The target is a Baseplate J-like family protein from Burkholderia.

Target sequence: MRPQTDQVIVQSAKVVPYAIRATLRFFSGPDRGVALAEARKRTDRFAADMRRIGMEITVDGLHAAMRVAGVQKVLLDSPAGGVPVTHEQAPYCTGIELIDGGVADD

Starting antibody Fv, numbered sequentially along each chain: VH: QVELVQSGAEVKKPGESLKISCKGSGYTFEENFHGWVRQAPGKGLEWMGEILPVASEIEYSPSFQGQVTISADKSISTAYLQWSSLKASDTAMYYCARMKISDSGSDYWGQGTLVTVSS VL: DIALTQPASVSGSPGQSITISCTGTSSDIGDELIVSWYQQHPGKAPKLMIYENSKRPSGVSNRFSGSKSGNTASLTISGLQAEDEADYYCSSYVIKKRYYVFGGGTKLTVL

Modelled complex:
């Protein structure tokens, strides 16, 4: 008698690819390059952490990831309205472009 | 080495269809935005739209929405610009470009495709 | 309704400095503009000279400089040379509107 008689139904996760493109505006100060680099690291971590089944990418989540110390404003271009996923899908970030938008108006 | 190579010049009549191409090499084609830029004879540059092939994300300039179709074939690293019915006013040079807005300082332009629409 | 206005032409003598202006037609676009400058010689594709308002790509002479204040951007070319004779375009990606806009272009003549 075999130890396993159950039928196993396997469903593979589907990926929903997206790219991040955003412009950052900064408070005045000497460390704008540092703020941009930190925003990039936080956005990389966000994209990696959200690569899980059922994890919708929201506009608010993207803003929060990029809003590090020194960033005054985030102007999100892509993804356009977030990345909705089903309970069988995971988002997959293919690239990140954070644009230096300079110092925000006084 | 990044290159964008466009299809050859076209001479067409009003009402004909046309699809011109732009093949990218030396980079991950589907993960990059590709834009189309028109330049009528003796005139300035006009941005027509762009595509991100991996996500099938397409944006058109309001001036060109509904006038052209932008598409891509990821399997052959090629972007397309297409008209269903050409007009004489479509006579122009058409450039494809991978225009990066950020930090690399790199954008790359095809050589252009001259489209002439006349009776 | 976003447009970038440039003078139709500008001229200078070898060795002079010249400035080409680029002005947005709506005050609300100044906060959203990331300005680039392109040089185009006849029969050639445009070449990027300035990006992100004031940065130069590798291989572009330091005679080319860019600046932006409010809704006006400027390209300054110092030490004019004959090969600088070309058409110059400002451009910007208007991120909230999700499209790219070019100025009308400026023909630079070197006398």
């Amino acid at each position: 008698m075999r130890p396993q008689t159950d039928q196993v139904i396997v469903q593979s996760a589907k990926v929903v690819p997206y790219a991040i493109r955003a412009t950052l505006r900064f408070f005045s100060g000497p460390d704008r390059g540092v703020a941009l680099a930190e925003a990039r690291k936080r956005t990389d971590r966000f994209a990696a952490d959200m690569r899980r089944i059922g994890m919708e990418i929201t506009v608010d989540g993207l803003h929060a990831a990029m809003r590090v110390a020194g960033v005054q404003k985030v102007l999100l271009d892509s993804p356009a309205g977030g990345v909705p996923v089903t309970h069988e899908q995971a988002p997959y970030c293919t690239g990140i472009e954070l644009i230096d938008g300079g110092v925000a108006d006084d | 080495q990044v290159e964008l190579v466009q299809s050859g010049a076209e001479v067409k009549k009003p009402g004909e269809s046309l699809k011109i191409s732009c093949k990218g090499s030396g980079y991950t084609f589907e993960e990059n935005f590709h834009g189309w830029v028109r330049q009528a004879p003796g005139k300035g540059l006009e941005w027509m739209g762009e595509i991100l092939p991996v996500a099938s994300e397409i944006e058109y300039s309001p001036s060109f929405q509904g006038q052209v179709t932008i598409s891509a074939d990821k399997s052959i690293s090629t972007a397309y610009l297409q008209w269903s019915s050409l007009k004489a006013s479509d006579t122009a040079m058409y450039y494809c470009a991978r225009m990066k807005i950020s930090d690399s300082g790199s954008d790359y332009w095809g050589q252009g495709t001259l489209v002439t629409v006349s009776s | 309704d976003i447009a970038l206005t440039q003078p139709a032409s500008v001229s200078g003598s070898p060795g002079q400095s010249i400035t080409i202006s680029c002005t947005g037609t709506s005050s609300d676009i100044g906060d959203e503009l990331i300005v680039s400058w392109y040089q185009q010689h006849p029969g050639k594709a445009p070449k990027l000279m300035i990006y992100e308002n004031s940065k130069r790509p590798s291989g572009v002479s330091n005679r080319f400089s860019g600046s932006k204040s409010g809704n006006t951007a400027s390209l300054t070319i110092s030490g004019l040379q004959a090969e600088d004779e070309a058409d110059y375009y400002c451009s910007s990606y208007v991120i909230k509107k999700r499209y790219y806009v070019f100025g009308g272009g400026t023909k630079l003549t070197v006398l």

All structures and binding effects here are model predictions, so experiments might show something different.

## Trial 1: VH 31, 101 and 102

We begin with VH E31Q, I101H and S102Y together. In CDR-H1, E31 rests against target T94. In CDR-H3, I101 and S102 make backbone hydrogen bonds to target E97 and lie against target I99, and the serine side chain also hydrogen-bonds to E97.

With these substitutions, the antibody is predicted to bind far worse, so the starting sequence remains the working design. The variant cannot be placed reliably on the target. Bulky rings may crowd CDR-H3 away from the target strand, though no single substitution can be blamed.

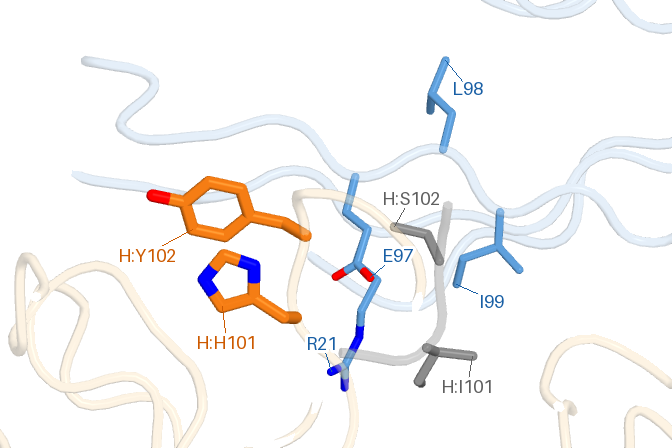
VH S102Y and I101H are laid onto the earlier pose near target R21, E97, L98 and I99, with old side chains gray, new ones orange and target residues blue. In every panel, a dashed line is a polar contact in that particular model; the discussion ignores those that don't recur across predictions.

## Trial 2: VH 101

VH I101V removes one carbon from the side chain lying against target I99. The modelled interface is less stable, and the working design keeps isoleucine. There is no dependable pose to inspect, but valine may be too short to make the same hydrophobic contact.

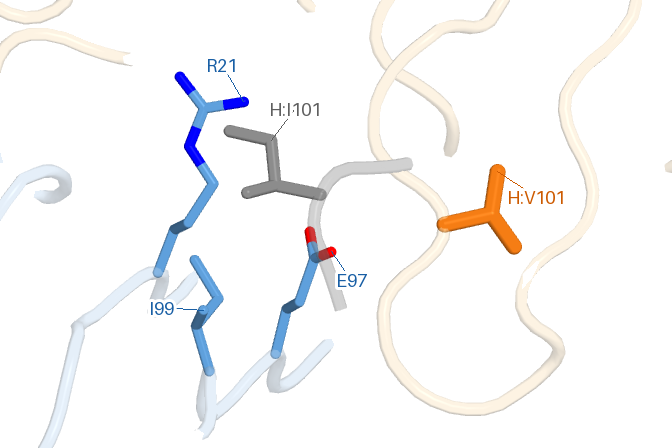
VH I101V is laid onto the earlier pose beside target R21, E97 and I99.

## Trial 3: VH 102

VH S102E puts a carboxylate in place of the hydroxyl that bonds to target E97. The variant is predicted to rank below the working design as a binder. Its contacts are uncertain, but glutamate is longer than serine and would probably be repelled by the acidic target residue.

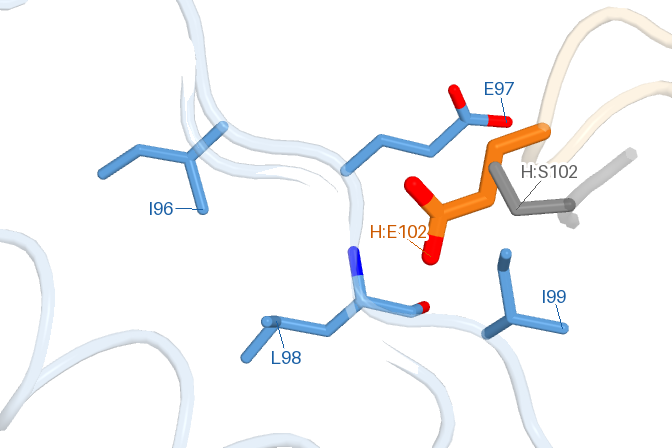
VH S102E is overlaid on the earlier pose along target I96 to I99.

## Trial 4: VL 34

VL I34R changes a CDR-L1 residue nestled against target T23, I99 and G101. With arginine there, predicted binding is worse, and isoleucine stays. No clear binding mode emerges. A long, charged side chain is probably hard to accommodate on this uncharged patch, especially with target R25 nearby.

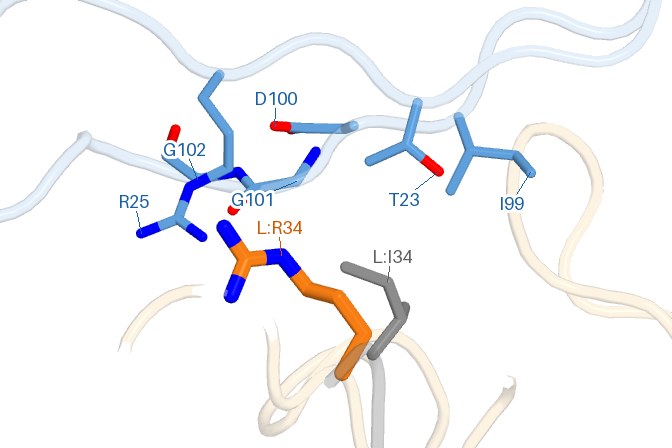
VL I34R is superposed on the earlier pose among target T23, R25, I99 and G101.

## Trial 5: VH 50 and VL 32

VH E50Y is paired with VL E32M. VH E50, in CDR-H2, forms a salt bridge with target R21, whereas VL E32 only grazes target R25 and L75.

The computed interface is less stable, and neither substitution is kept. The pose is uncertain. Losing the salt bridge is the more obvious suspect, but the two effects are not separated.

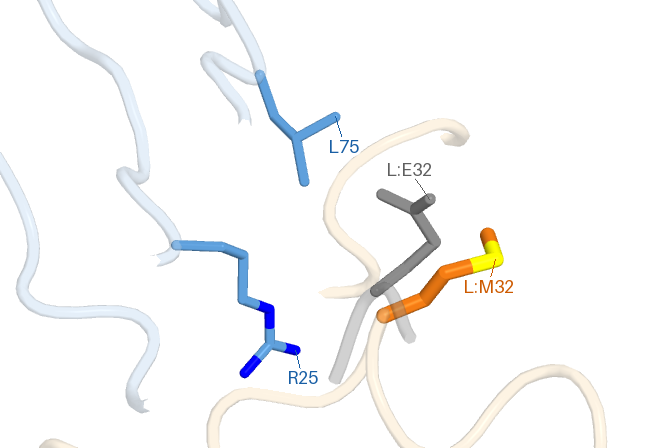
VL E32M is shown with target R25 and L75.

## Trial 6: VH 50

VH E50W replaces that same partner of target R21, this time alone. As a predicted binder, the variant falls far below the working design. It has no trustworthy pose. Tryptophan removes the complementary charge and adds considerable bulk, and either could contribute.

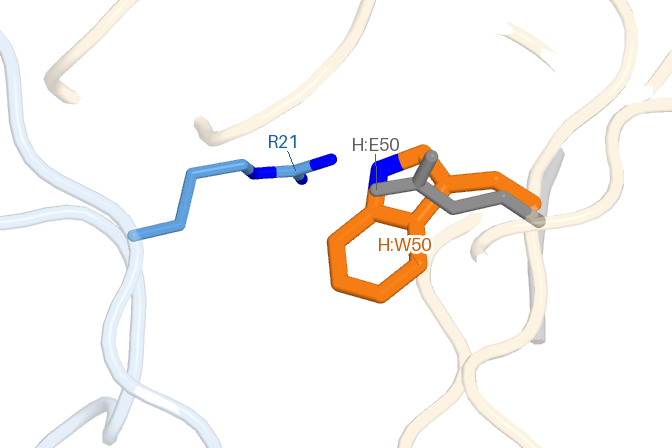
VH E50W is laid onto the earlier pose next to target R21.

## Trial 7: VH 102 and VL 31

VH S102F comes with VL D31Y. The serine hydrogen-bonds to target E97, while VL D31 makes a backbone hydrogen bond to target R25 and sits near the like charge of target D105.

With both in place, the antibody is expected to bind far worse, so both are dropped. The complex is poorly defined. Phenylalanine lacks the hydroxyl and needs much more room, which may outweigh any relief of repulsion, although the tyrosine could also be costly.

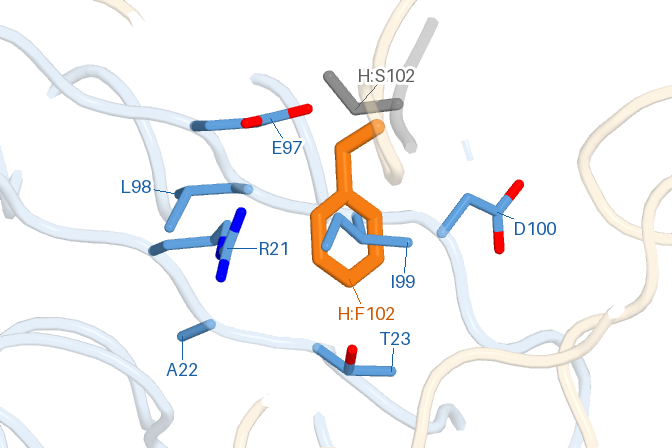
VH S102F is overlaid on the earlier pose near target R21 to T23 and E97 to D100.

## Trial 8: VH 33

VH F33D removes the CDR-H1 ring that lies against target R21. The predicted interface is much less stable, and phenylalanine stays. No convincing placement results. Although aspartate could in principle pair with arginine, this position seems to need the broad packing surface of the ring.

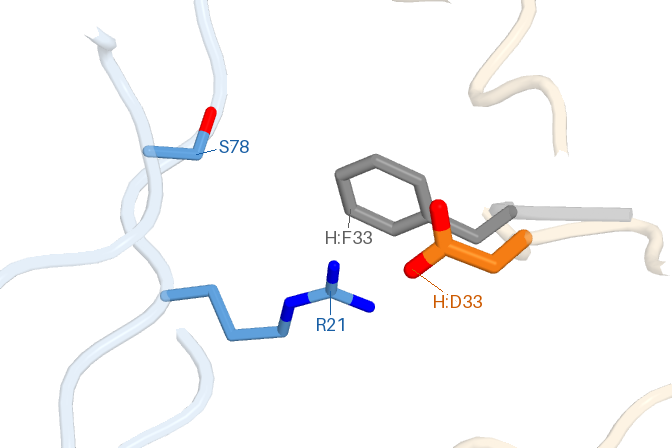
VH F33D is superposed on the earlier pose with target R21 and S78.

## Trial 9: VH 31

VH E31I changes only the glutamate resting on target T94. Its predicted binding ranks below that of the working design. The new contacts cannot be read reliably, and the old packing contact does not explain the preference for glutamate.

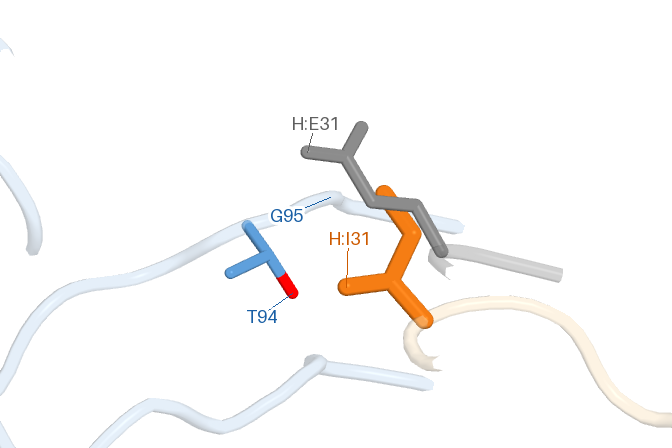
VH E31I is shown beside target T94 and G95.

## Trial 10: VL 30 and 93

VL G30S and Y93F are made together. The glycine just brushes target R25, while the tyrosine, in CDR-L3, both touches and hydrogen-bonds to target D77.

With this pair, the antibody is predicted to bind better, and it becomes the working design. VL F93 still lies against target D77, VL S30 makes no lasting contact, and VL E52 gains a hydrogen bond to the backbone of target D100. The tyrosine hydroxyl looks dispensable, but the gain cannot be assigned to either substitution.

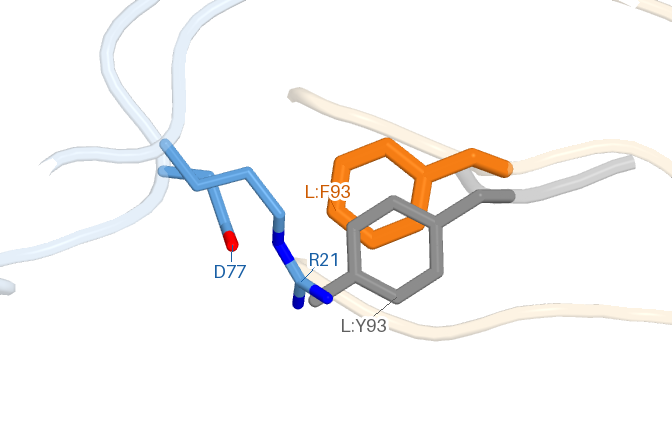
VL Y93F is shown with target R21 and D77.

## Trial 11: VH 50 and 57, VL 98

VH E50D, VH E57D and VL R98K all preserve charge. In the working design, VH E50 pairs with target R21, close to the like charge of target D77. VH E57 hydrogen-bonds to target S78 and the A80 backbone. VL R98 touches target A80 and holds target D77 by a salt bridge and a hydrogen bond to its backbone.

The modelled interface is far less stable, and all three are discarded. No reliable pose remains. Each replacement is shorter, so reach and geometry probably matter at one or more of these sites.

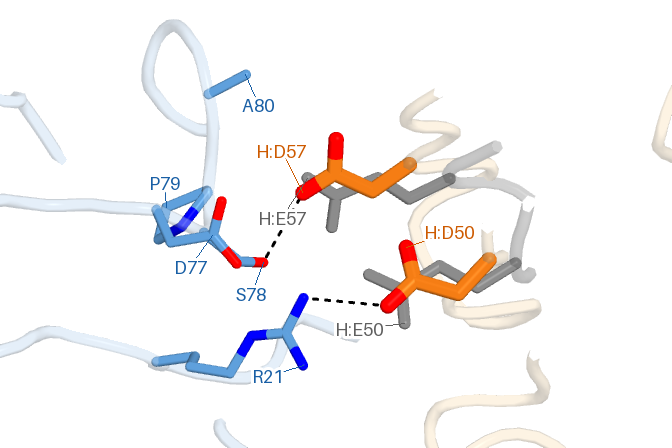
VH E57D and E50D are shown near target R21, D77, S78 and A80.

## Trial 12: VH 101

VH I101L moves the branch point of a side chain that now lies against target R21 and I99. The variant ranks above the working design in predicted binding and replaces it. Leucine touches the same residues, so the contacts alone do not explain the gain. Given the valine result, the site may favor a side chain of this size that branches farther from the backbone.

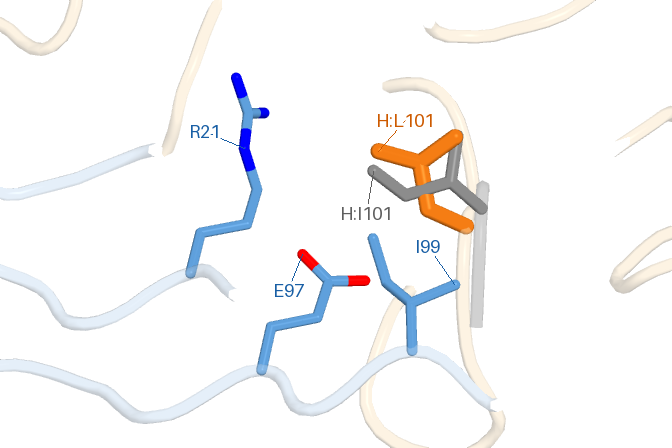
VH I101L is shown among target R21, E97 and I99.

## Trial 13: VH 102 and VL 93

VH S102H is combined with VL F93N. The serine still bonds to target E97 and touches target I99, and the phenylalanine leans on target R21 and D77.

With these changes, computed binding is far worse, and neither is retained. The pose shifts: VH H102 now meets target L75 and D77 and hydrogen-bonds to the L76 backbone, while VL N93 has no steady partner. VH L101 loses its packing, and VL D31 its bond to target R25. The histidine may not fit the serine's site, though losing the VL ring could contribute too.

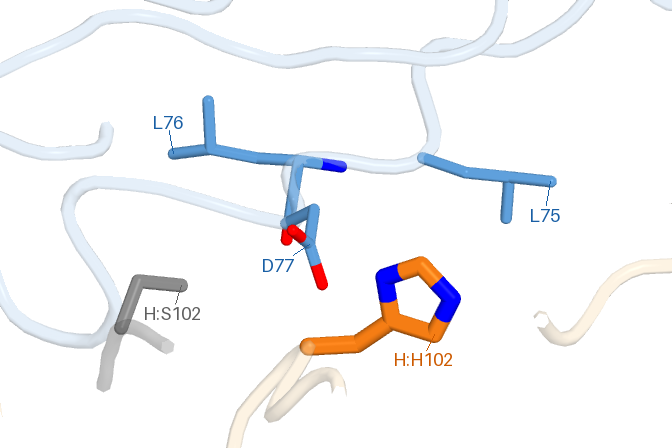
VH S102H is shown near target L75, L76 and D77, with the old binder laid onto the new pose.

## Trial 14: VL 52

VL E52D shortens a CDR-L2 residue that touches target D100 and hydrogen-bonds to its backbone, despite their like charges. The predicted interface is much less stable, so glutamate stays. The pose is unresolved, but aspartate may fall short of the backbone while still feeling the repulsion.

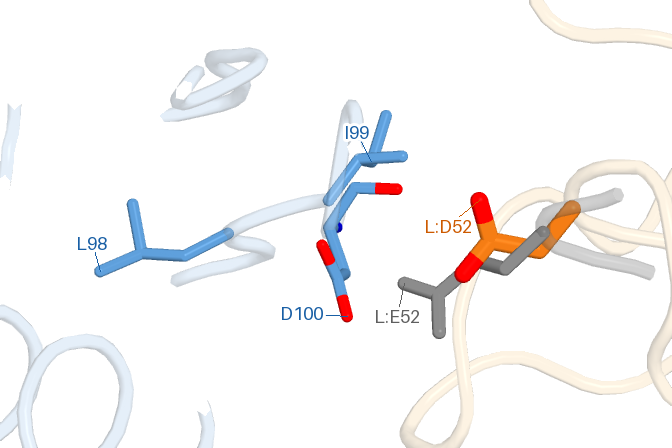
VL E52D is shown beside target L98, I99 and D100.

## Trial 15: VH 104, VL 32 and 34

This trial combines VH S104G with VL E32D and I34V. VH S104 only skims target R40, I96 and E97, and VL E32 scarcely reaches target R25. VL I34 sits against target T23, I99 and G101.

The variant is predicted to outrank the working design as a binder, and all three substitutions are carried forward. VL D32 forms salt bridges with target R25 and K73 and touches target L75. VL V34 retains only target G101, and VH G104 has no persistent contact. VH L101 trades its packing for a backbone hydrogen bond to target E97. The new charge pairs could help, as could a resettling of CDR-H3, but no substitution is isolated.

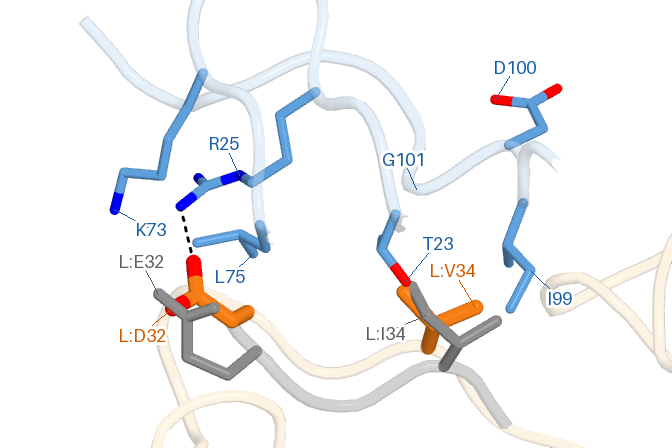
VL I34V and E32D are shown with target T23, R25, K73, L75, I99 and G101.

## Trial 16: VL 95

VL I95V trims a CDR-L3 residue lying on target T23 and L75. With valine, the antibody is expected to bind about as well, and the working design is unchanged. Valine touches target L75 and D77, so one small packing contact may compensate for another.

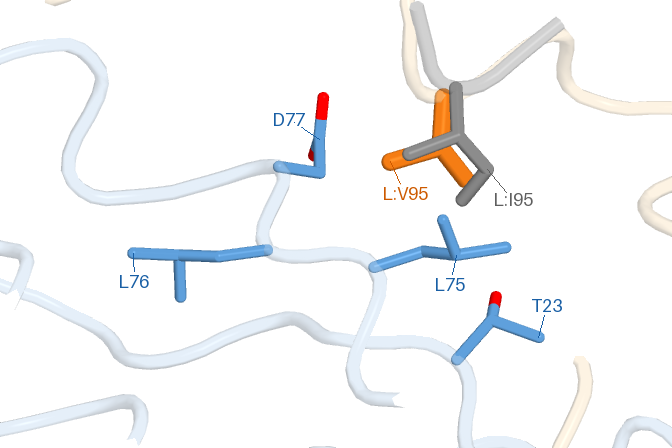
VL I95V is shown near target T23, L75, L76 and D77.

## Trial 17: VL 32

VL D32Y replaces the aspartate that pairs with target R25 and K73 and touches target L75. The modelled interface is about as stable as before, and aspartate stays. Tyrosine makes no consistent contact with the target. This suggests that the salt bridges add little net stability, perhaps because water competes for them, and cautions against crediting them with the gain in trial 15.

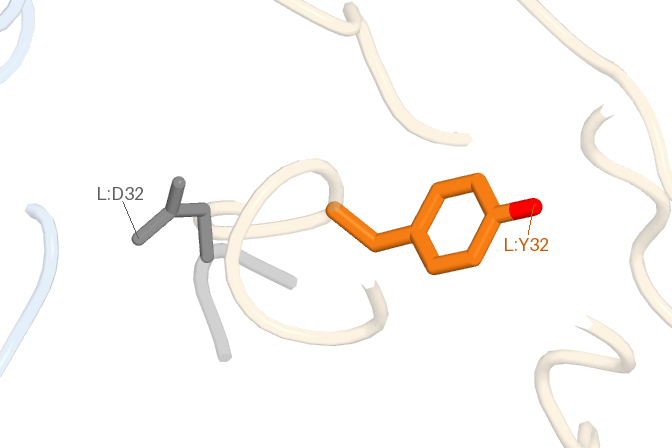
VL D32Y is shown with the old binder laid onto the new pose.

## The final design

The best design overall comes from trial 15 and is predicted to bind far better than the start, with a confidently modelled interface. It carries VH I101L and S104G, and VL G30S, E32D, I34V and Y93F.

Final sequence: VH: QVELVQSGAEVKKPGESLKISCKGSGYTFEENFHGWVRQAPGKGLEWMGEILPVASEIEYSPSFQGQVTISADKSISTAYLQWSSLKASDTAMYYCARMKLSDGGSDYWGQGTLVTVSS VL: DIALTQPASVSGSPGQSITISCTGTSSDISDDLVVSWYQQHPGKAPKLMIYENSKRPSGVSNRFSGSKSGNTASLTISGLQAEDEADYYCSSFVIKKRYYVFGGGTKLTVL

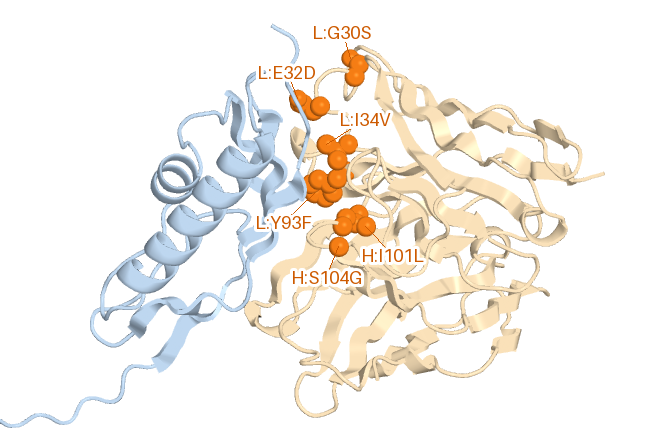
The whole final complex is shown with the target pale blue, the binder pale orange and side chains that differ from the start as orange spheres.

## What this target wants

Around target R21, the predictions favor a glutamate at VH 50 for the salt bridge and a phenylalanine at VH 33 for packing. Along target E97 to D100, they favor CDR-H3 backbone hydrogen bonds, with leucine at VH 101 ahead of isoleucine and then valine, and a small serine at VH 102. VL 52 appears to need glutamate's reach to the D100 backbone, and VL 34 suits a compact hydrophobic residue.

Near target D77 to A80, the favored design has an aromatic ring at VL 93, glutamate at VH 57 and arginine at VL 98, although these are tested only in combinations. There is more latitude at VL 95, which accepts isoleucine or valine, and at VL 32, which accepts aspartate or tyrosine.

The predictions argue against enlarging VH 102, putting a ring at VH 50, and introducing aspartate at VH 33, isoleucine at VH 31 or arginine at VL 34. They also discourage shortening side chains that already reach a hydrogen-bonding partner, even when the charge is preserved.